# Side-chain replacements in a minibinder against the RelE toxin

The target is the bacterial addiction module toxin RelE: MFVRHFVGGVLRVEILDACLKELRSFPKEVLRDFLDATAKLETGLILSMPLSRSLPSLGAGVHELRLKGKSGIFRVIYFMKKKEAFYMVHAFTKKSQKTPQKNIKLALKRIKRFK

The starting design is a 94-residue helical minibinder: SNLEEFEKLDKKYQKIVKKVENGGDPKEIEKLAEKLHKQLKNLELKVFQTINDQAAANDGPPTPEQRRTRALLRAIRRRLIVLRQILAAIRAAQ

Modelled complex:
Amino acid sequence: MFVRHFVGGVLRVEILDACLKELRSFPKEVLRDFLDATAKLETGLILSMPLSRSLPSLGAGVHELRLKGKSGIFRVIYFMKKKEAFYMVHAFTKKSQKTPQKNIKLALKRIKRFK
Amino acid sequence: SNLEEFEKLDKKYQKIVKKVENGGDPKEIEKLAEKLHKQLKNLELKVFQTINDQAAANDGPPTPEQRRTRALLRAIRRRLIVLRQILAAIRAAQ
Repeated sequence: MFVRHFVGGVLRVEILDACLKELRSFPKEVLRDFLDATAKLETGLILSMPLSRSLPSLGAGVHELRLKGKSGIFRVIYFMKKKEAFYMVHAFTKKSQKTPQKNIKLALKRIKRFK
Repeated sequence: SNLEEFEKLDKKYQKIVKKVENGGDPKEIEKLAEKLHKQLKNLELKVFQTINDQAAANDGPPTPEQRRTRALLRAIRRRLIVLRQILAAIRAAQ
């Protein structure tokens, strides 16, 4: 009877407020791609390269979205909590040339709140 | 307003769903669903950017306006899911 998919078997996507603020700096075309990727996640589709990469060294269920725009390369670290949700925890640009460790540390700090 | 645009597009959405339920012409349904999907995707981005702007202006708990805008985004995304399913079903039958 229900055609809508917010009922059972569909995973939800949650965006941490801090990540939402970081996403504000993303160009429109990158935000479109981000929204499309999260829609795929909500339907239970498994994302793979080049769009998404598993980051098992950061912990079980940790992944990154790999997005590109005219102005550069963008990343969103997300965490899958099994049978619950995908949590978007940290959005950043590669053009900042910041050390990967700073972004990794911030993402891990934010992920701890879901364990 | 974004809400007024959504209400207009939601009427088109309901007509498409009814055509599917009534066994309507797949080629007609495909054309209508593709057009509406594009329109809803454009609205989705506008609403998401509004959410970002509202969050940047408020460090505290979500306001009623923020909650309404986030609810609107969810409503748009639910329609997009169904439209993608309709399109996938039509294309698989060809």

The site on RelE is mostly helical. Ile15, Leu20, Leu23, Leu31, Phe34 and Leu35 make a hydrophobic patch, bordered by the basic Lys21, Arg24, Lys28 and Arg32 and the acidic Asp17, Asp36 and Glu42. The binder meets it with its second and third helices and the loop between them. All structures and binding changes described here are computed predictions, and none has been measured. Each mutant is compared with the working design, the best one up to that point.

1. Glu44Tyr is likely a major setback. Glu44, on the binder's second helix, lies against RelE's Leu35 and close to the like charge of its Asp36. Tyrosine removes that charge, yet the mutant has no reliable docked position. The ring may be too bulky here, but there are no new contacts from which to tell. Glu44 stays.

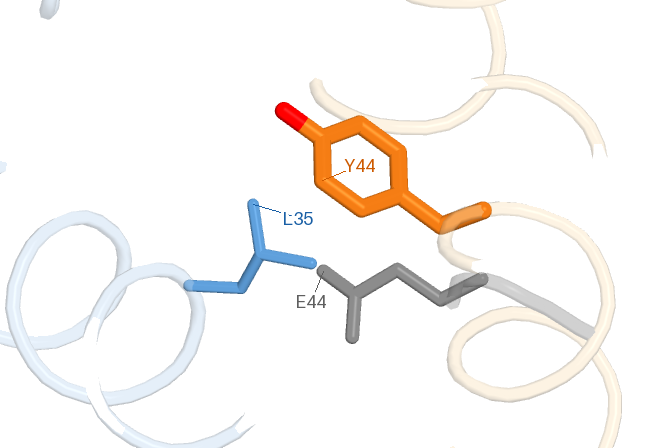
Glu44Tyr beside RelE's Leu35, with the old side chain in gray, the new one in orange and target residues in blue. In every panel, a dashed line is a polar contact in that particular model; the description keeps to bonds found in a majority of the models.

2. For Phe48Val, predicted binding is far weaker than that of the working design. Phe48 reaches from the second helix into the target's hydrophobic patch, touching Ile15, Leu20, Phe34 and Leu35. With valine, the binder cannot be placed with confidence. Valine is also nonpolar, but is probably too short to fill the space the ring occupies.

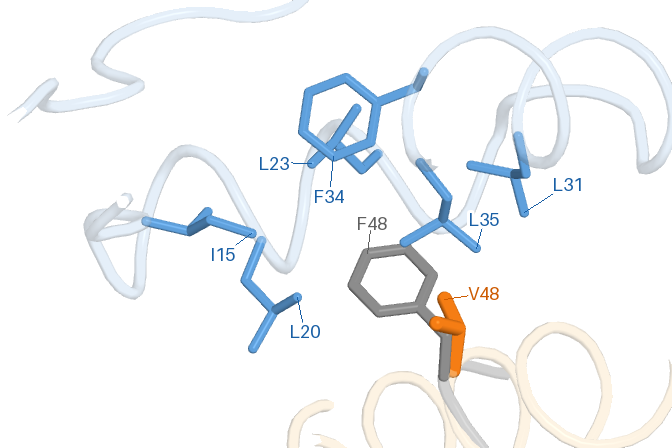
Phe48Val laid onto the earlier design's pose, with RelE's Ile15, Leu20, Leu23, Leu31, Phe34 and Leu35.

3. With Leu45Gln in place, the binder is predicted to fall far short of the working design. Leu45, on the same helix, rests against RelE's Lys28, Leu31 and Arg32. Glutamine still touches Arg32 and hydrogen-bonds to the backbone of Lys28, but gives up Leu31, while the binder's Gln49 loses its contact with Lys28. A polar amide seems a poor exchange for hydrocarbon at this edge of the patch.

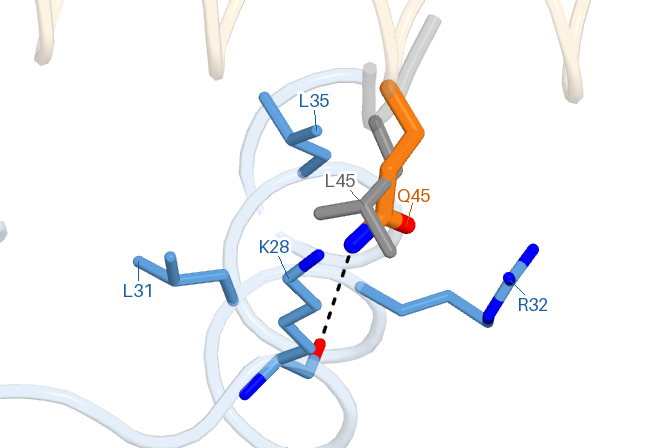
Leu45Gln with RelE's Lys28, Leu31, Arg32 and Leu35.

4. Arg77Met is expected to make the binder much less effective at binding RelE. From the third helix, Arg77 hydrogen-bonds to the target's Thr38 and forms a salt bridge with its Glu42. Methionine only grazes them. The binder's Phe48 gains contact with RelE's Leu23, and the backbone of its Asn52 bonds to RelE's Arg24, but these apparently cannot make up for the lost polar anchor.

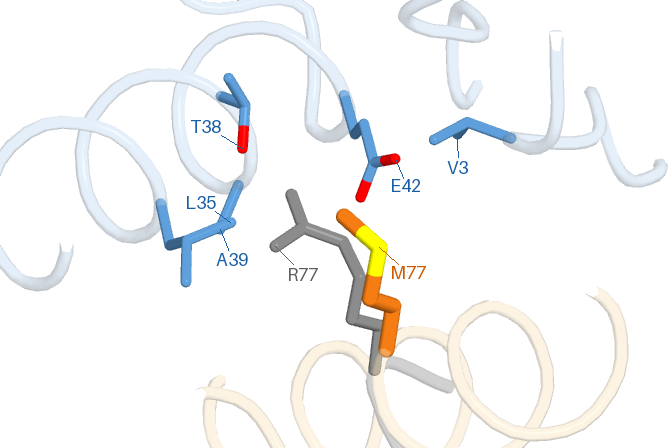
Arg77Met with RelE's Val3, Leu35, Thr38, Ala39 and Glu42.

5. With Ile81Arg in place, predicted binding rises. Ile81, one turn along from Arg77, makes no lasting contact with the target, whereas arginine reaches RelE's Glu42 and forms a salt bridge. That is the visible change, although this comparison cannot separate the benefit of gaining arginine from that of losing isoleucine. This mutant becomes the working design.

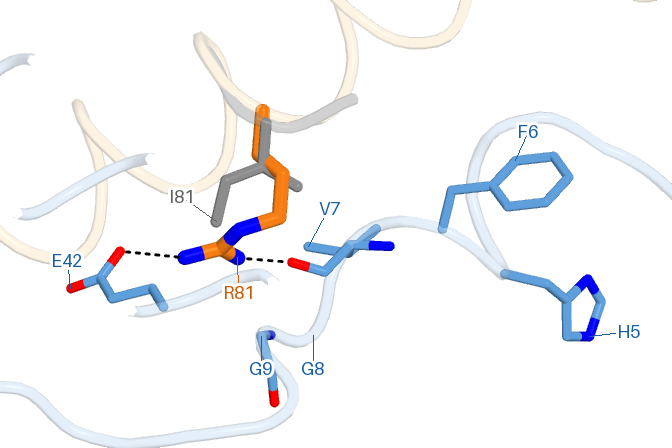
Ile81Arg with RelE's Glu42 and the stretch from His5 to Gly9.

6. Asp53Asn is likely a wash. Asp53, on the second helix, forms a salt bridge with RelE's Arg24, and the similarly shaped asparagine accepts a hydrogen bond from the same residue. A neutral polar partner appears to be enough. The working design keeps aspartate.

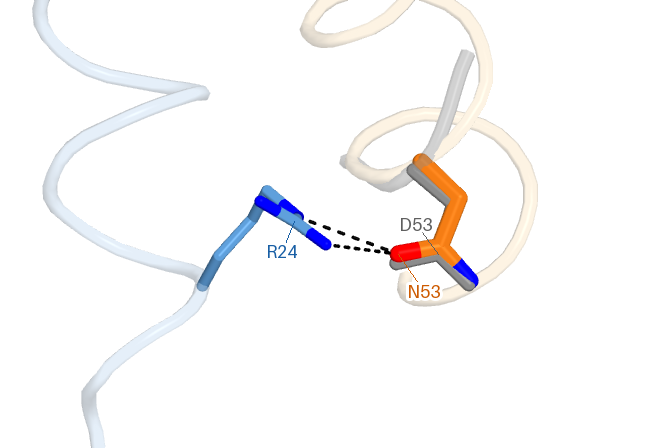
Asp53Asn with RelE's Arg24.

7. The Ala56Gly mutant is predicted to bind more weakly than the working design. The methyl group of Ala56, late in the second helix, sits against RelE's Arg24. Glycine hardly reaches it, and the salt bridge from the binder's Asp53 to that arginine also disappears. Lost packing and glycine's tendency to loosen a helix may both contribute.

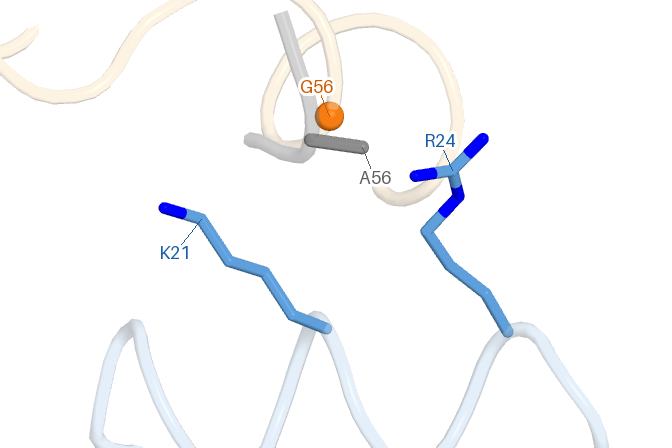
Ala56Gly with RelE's Lys21 and Arg24.

8. With Asn52Leu in place, the binder is predicted to outperform the working design. Asn52, one turn from Phe48, touches only RelE's Arg24. Leucine keeps that contact and adds the target's Leu20, Leu23 and Leu31. The gain plausibly comes from covering more of the hydrophobic patch with a side chain of similar size and better-matched chemistry. Leu52 joins Arg81 in the working design.

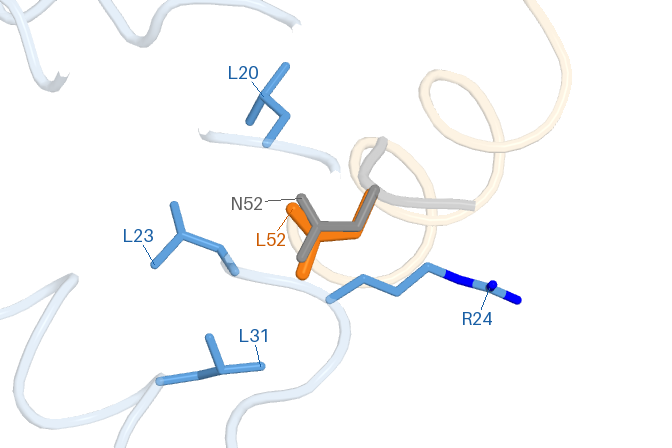
Asn52Leu with RelE's Leu20, Leu23, Arg24 and Leu31.

9. Arg81Ala should leave predicted binding about as strong as before. In the working design, Arg81 lies against RelE's Val10 and pairs with its Glu42, and alanine maintains neither contact. So the salt bridge looks dispensable, at least with Leu52 present, and the contacts alone do not explain the earlier gain at this position. Arginine is retained.

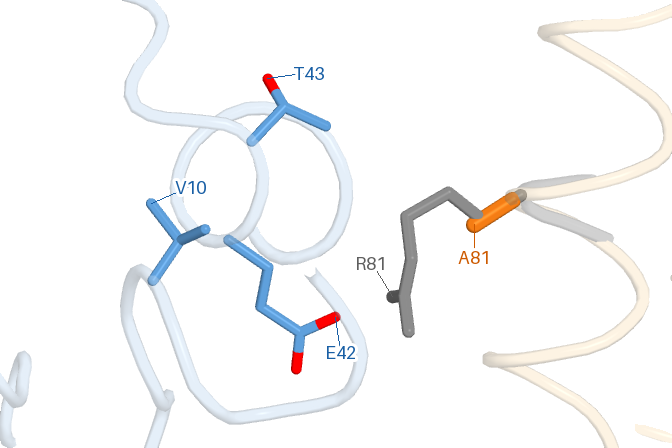
Arg81Ala with RelE's Val10, Glu42 and Thr43.

10. With Arg70Ser in place, computed binding stays level. Arg70, on the third helix, forms a salt bridge with RelE's Asp17 in the working design, while serine makes no persistent contact. An ion pair at the rim of an interface competes with water, which may be why this one adds so little. The replacement is not carried forward.

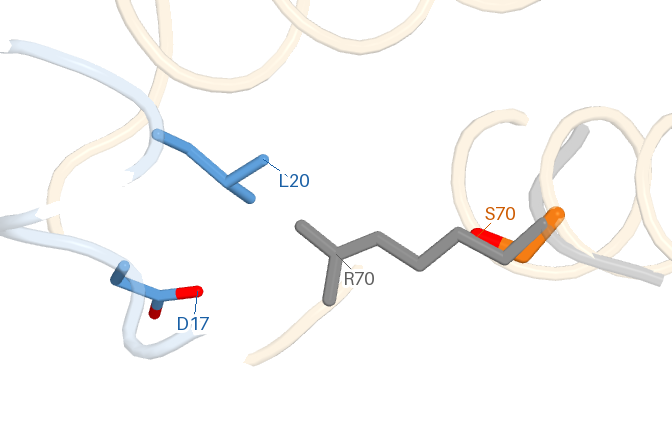
Arg70Ser with RelE's Asp17 and Leu20.

11. Leu45Ile is likely to make little difference. The binder's Leu45 now touches RelE's Leu31 and Arg32, and isoleucine holds both while also reaching Lys28. Taken with the glutamine mutant, this suggests that the position needs nonpolar bulk but tolerates a change in branching. Leucine stays.

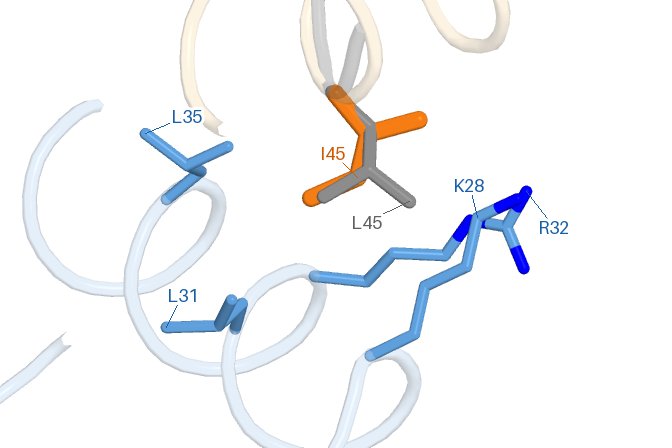
Leu45Ile with RelE's Lys28, Leu31, Arg32 and Leu35.

12. For Phe48Arg, modelled binding is far weaker than that of the working design. The ring that lay against RelE's Ile15, Leu20, Phe34 and Leu35 is gone, and again no trustworthy binding arrangement emerges. Arginine has the length that valine lacks, but would put a charge into the hydrophobic patch. Both size and nonpolar character seem to matter here.

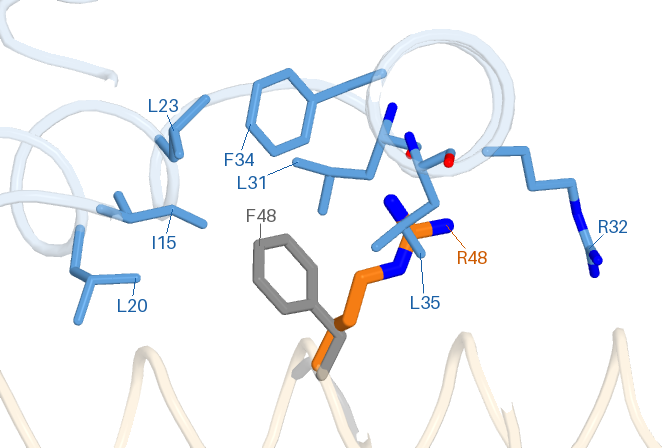
Phe48Arg laid onto the earlier design's pose, with RelE's Ile15, Leu20, Leu23, Leu31, Arg32, Phe34 and Leu35.

13. With Ala93Leu in place, the binder is predicted to match the working design. Position 93 is at the far end of the third helix, and neither alanine nor leucine stays in touch with the target. The added hydrocarbon seems to have nothing to bury itself against, and it is not kept.

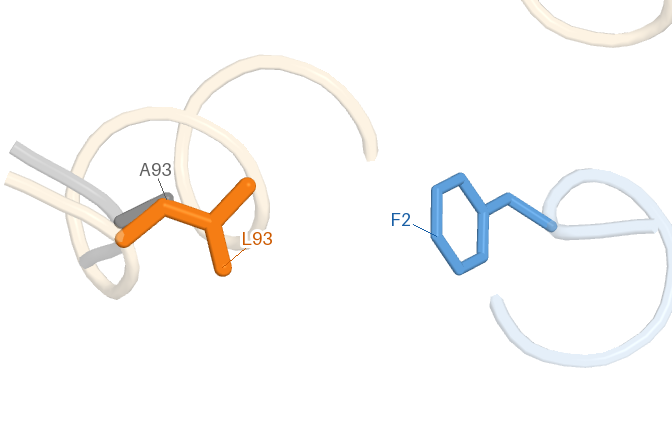
Ala93Leu with RelE's Phe2.

14. Arg81Met is expected to leave the binder about equally able to bind RelE. Methionine gives up arginine's contacts with the target's Val10 and Glu42 and settles against the Gly8 and Gly9 stretch instead. Arginine, alanine and methionine thus fare alike in this background, which argues against any need for positive charge at 81. The working design is unchanged.

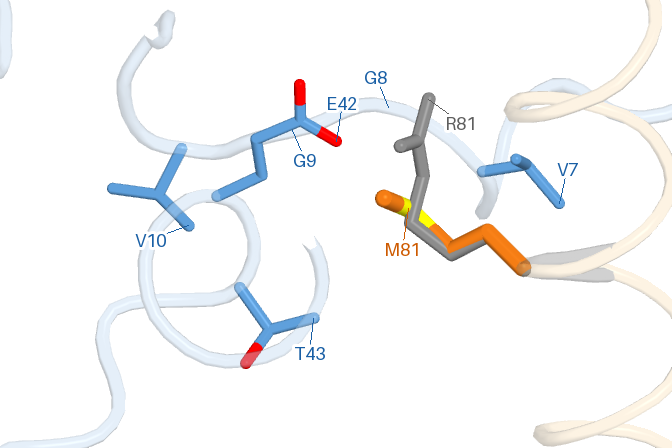
Arg81Met with RelE's Val7, Gly8, Gly9, Val10, Glu42 and Thr43.

15. With Ala89Phe in place, predicted binding holds steady. This part of the third helix lies near the N-terminal residues of RelE, but the ring, like the methyl group before it, finds no consistent partner. Being close to hydrophobic residues apparently does not suffice, and alanine remains.

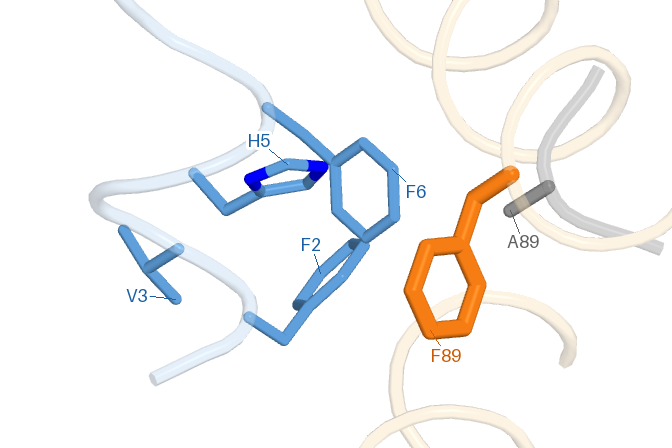
Ala89Phe with RelE's Phe2, Val3, His5 and Phe6.

16. Lys41Met is likely neutral overall. Lys41, on the second helix, forms a salt bridge with RelE's Asp36. Methionine instead lies against the target's Arg32 and hydrogen-bonds to it through the backbone. The binder's Glu44 gains a salt bridge to that arginine, and its Leu45 reaches RelE's Leu35. Against this, the binder's Asn42 loses its hydrogen bond to Arg32, and its Arg84 comes close to that like charge. The gains and losses may simply cancel, and lysine stays.

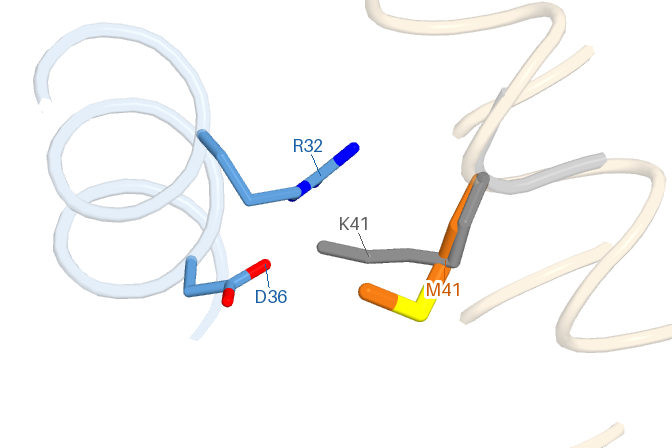
Lys41Met with RelE's Arg32 and Asp36.

17. The Thr50Lys mutant has predicted binding on par with the working design. Although position 50 is on the second helix among interface residues, neither threonine nor lysine engages the target. It probably points away from RelE, where a charge is easily accommodated. The replacement is not adopted.

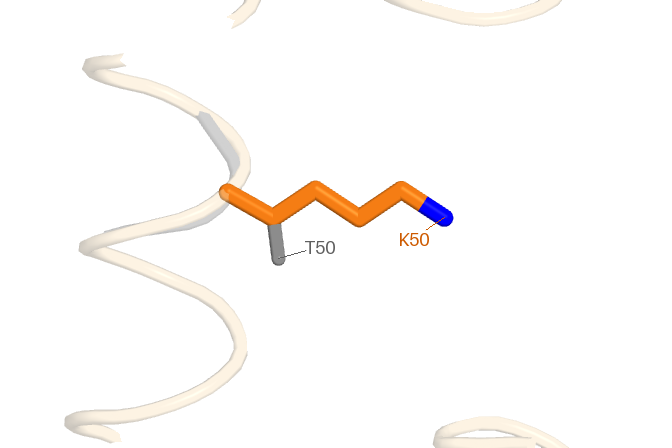
Thr50Lys, with no target residue close enough to be drawn.

18. With Asp59Trp in place, the binder is expected to do about as well as the working design. Asp59, in the loop after the second helix, forms a salt bridge with RelE's Lys21, and tryptophan leans on the same lysine. Either packing substitutes for the ion pair, or this peripheral contact counts for little. Aspartate is kept.

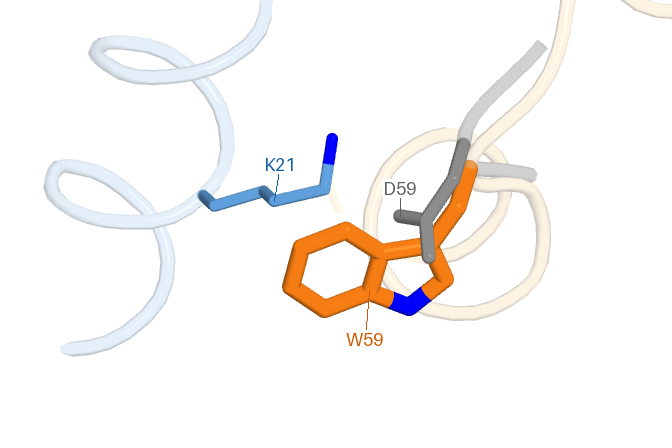
Asp59Trp with RelE's Lys21.

The best design carries Asn52Leu/Ile81Arg. It is predicted to bind far better than the starting design, and its interface is modelled with confidence.

Its sequence is: SNLEEFEKLDKKYQKIVKKVENGGDPKEIEKLAEKLHKQLKNLELKVFQTILDQAAANDGPPTPEQRRTRALLRAIRRRLRVLRQILAAIRAAQ

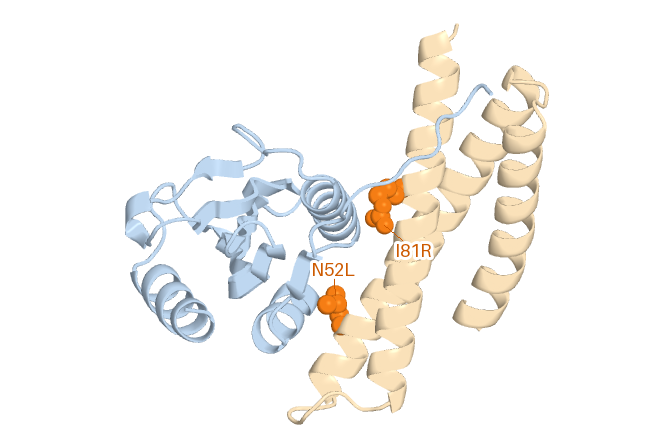
The final complex, with RelE in pale blue, the binder in pale orange and the side chains that differ from the start as orange spheres.

The predictions favor a binder that covers RelE's hydrophobic patch with a nonpolar stripe along its second helix. That means phenylalanine at 48 against the target's Ile15, Leu20, Phe34 and Leu35, leucine at 52 against its Leu20, Leu23 and Leu31, and leucine or isoleucine at 45 beside its Leu31 and Arg32. They also favor Arg77 as a polar anchor on RelE's Thr38 and Glu42, and alanine at 56 against its Arg24. Glu44 is best left alone, despite the nearby like charge.

The binder's rim is more forgiving. Its salt bridges from 41, 53, 59, 70 and 81 can each be given up singly with little predicted cost. Arginine at 81 is favored over the original isoleucine, although alanine and methionine do as well once Leu52 is present. Larger side chains at 50, 89 and 93 bring no predicted gain. The replacements to avoid are a small or charged residue at 48, a polar amide at 45 or 52, tyrosine at 44, glycine at 56, and an uncharged residue such as methionine at 77.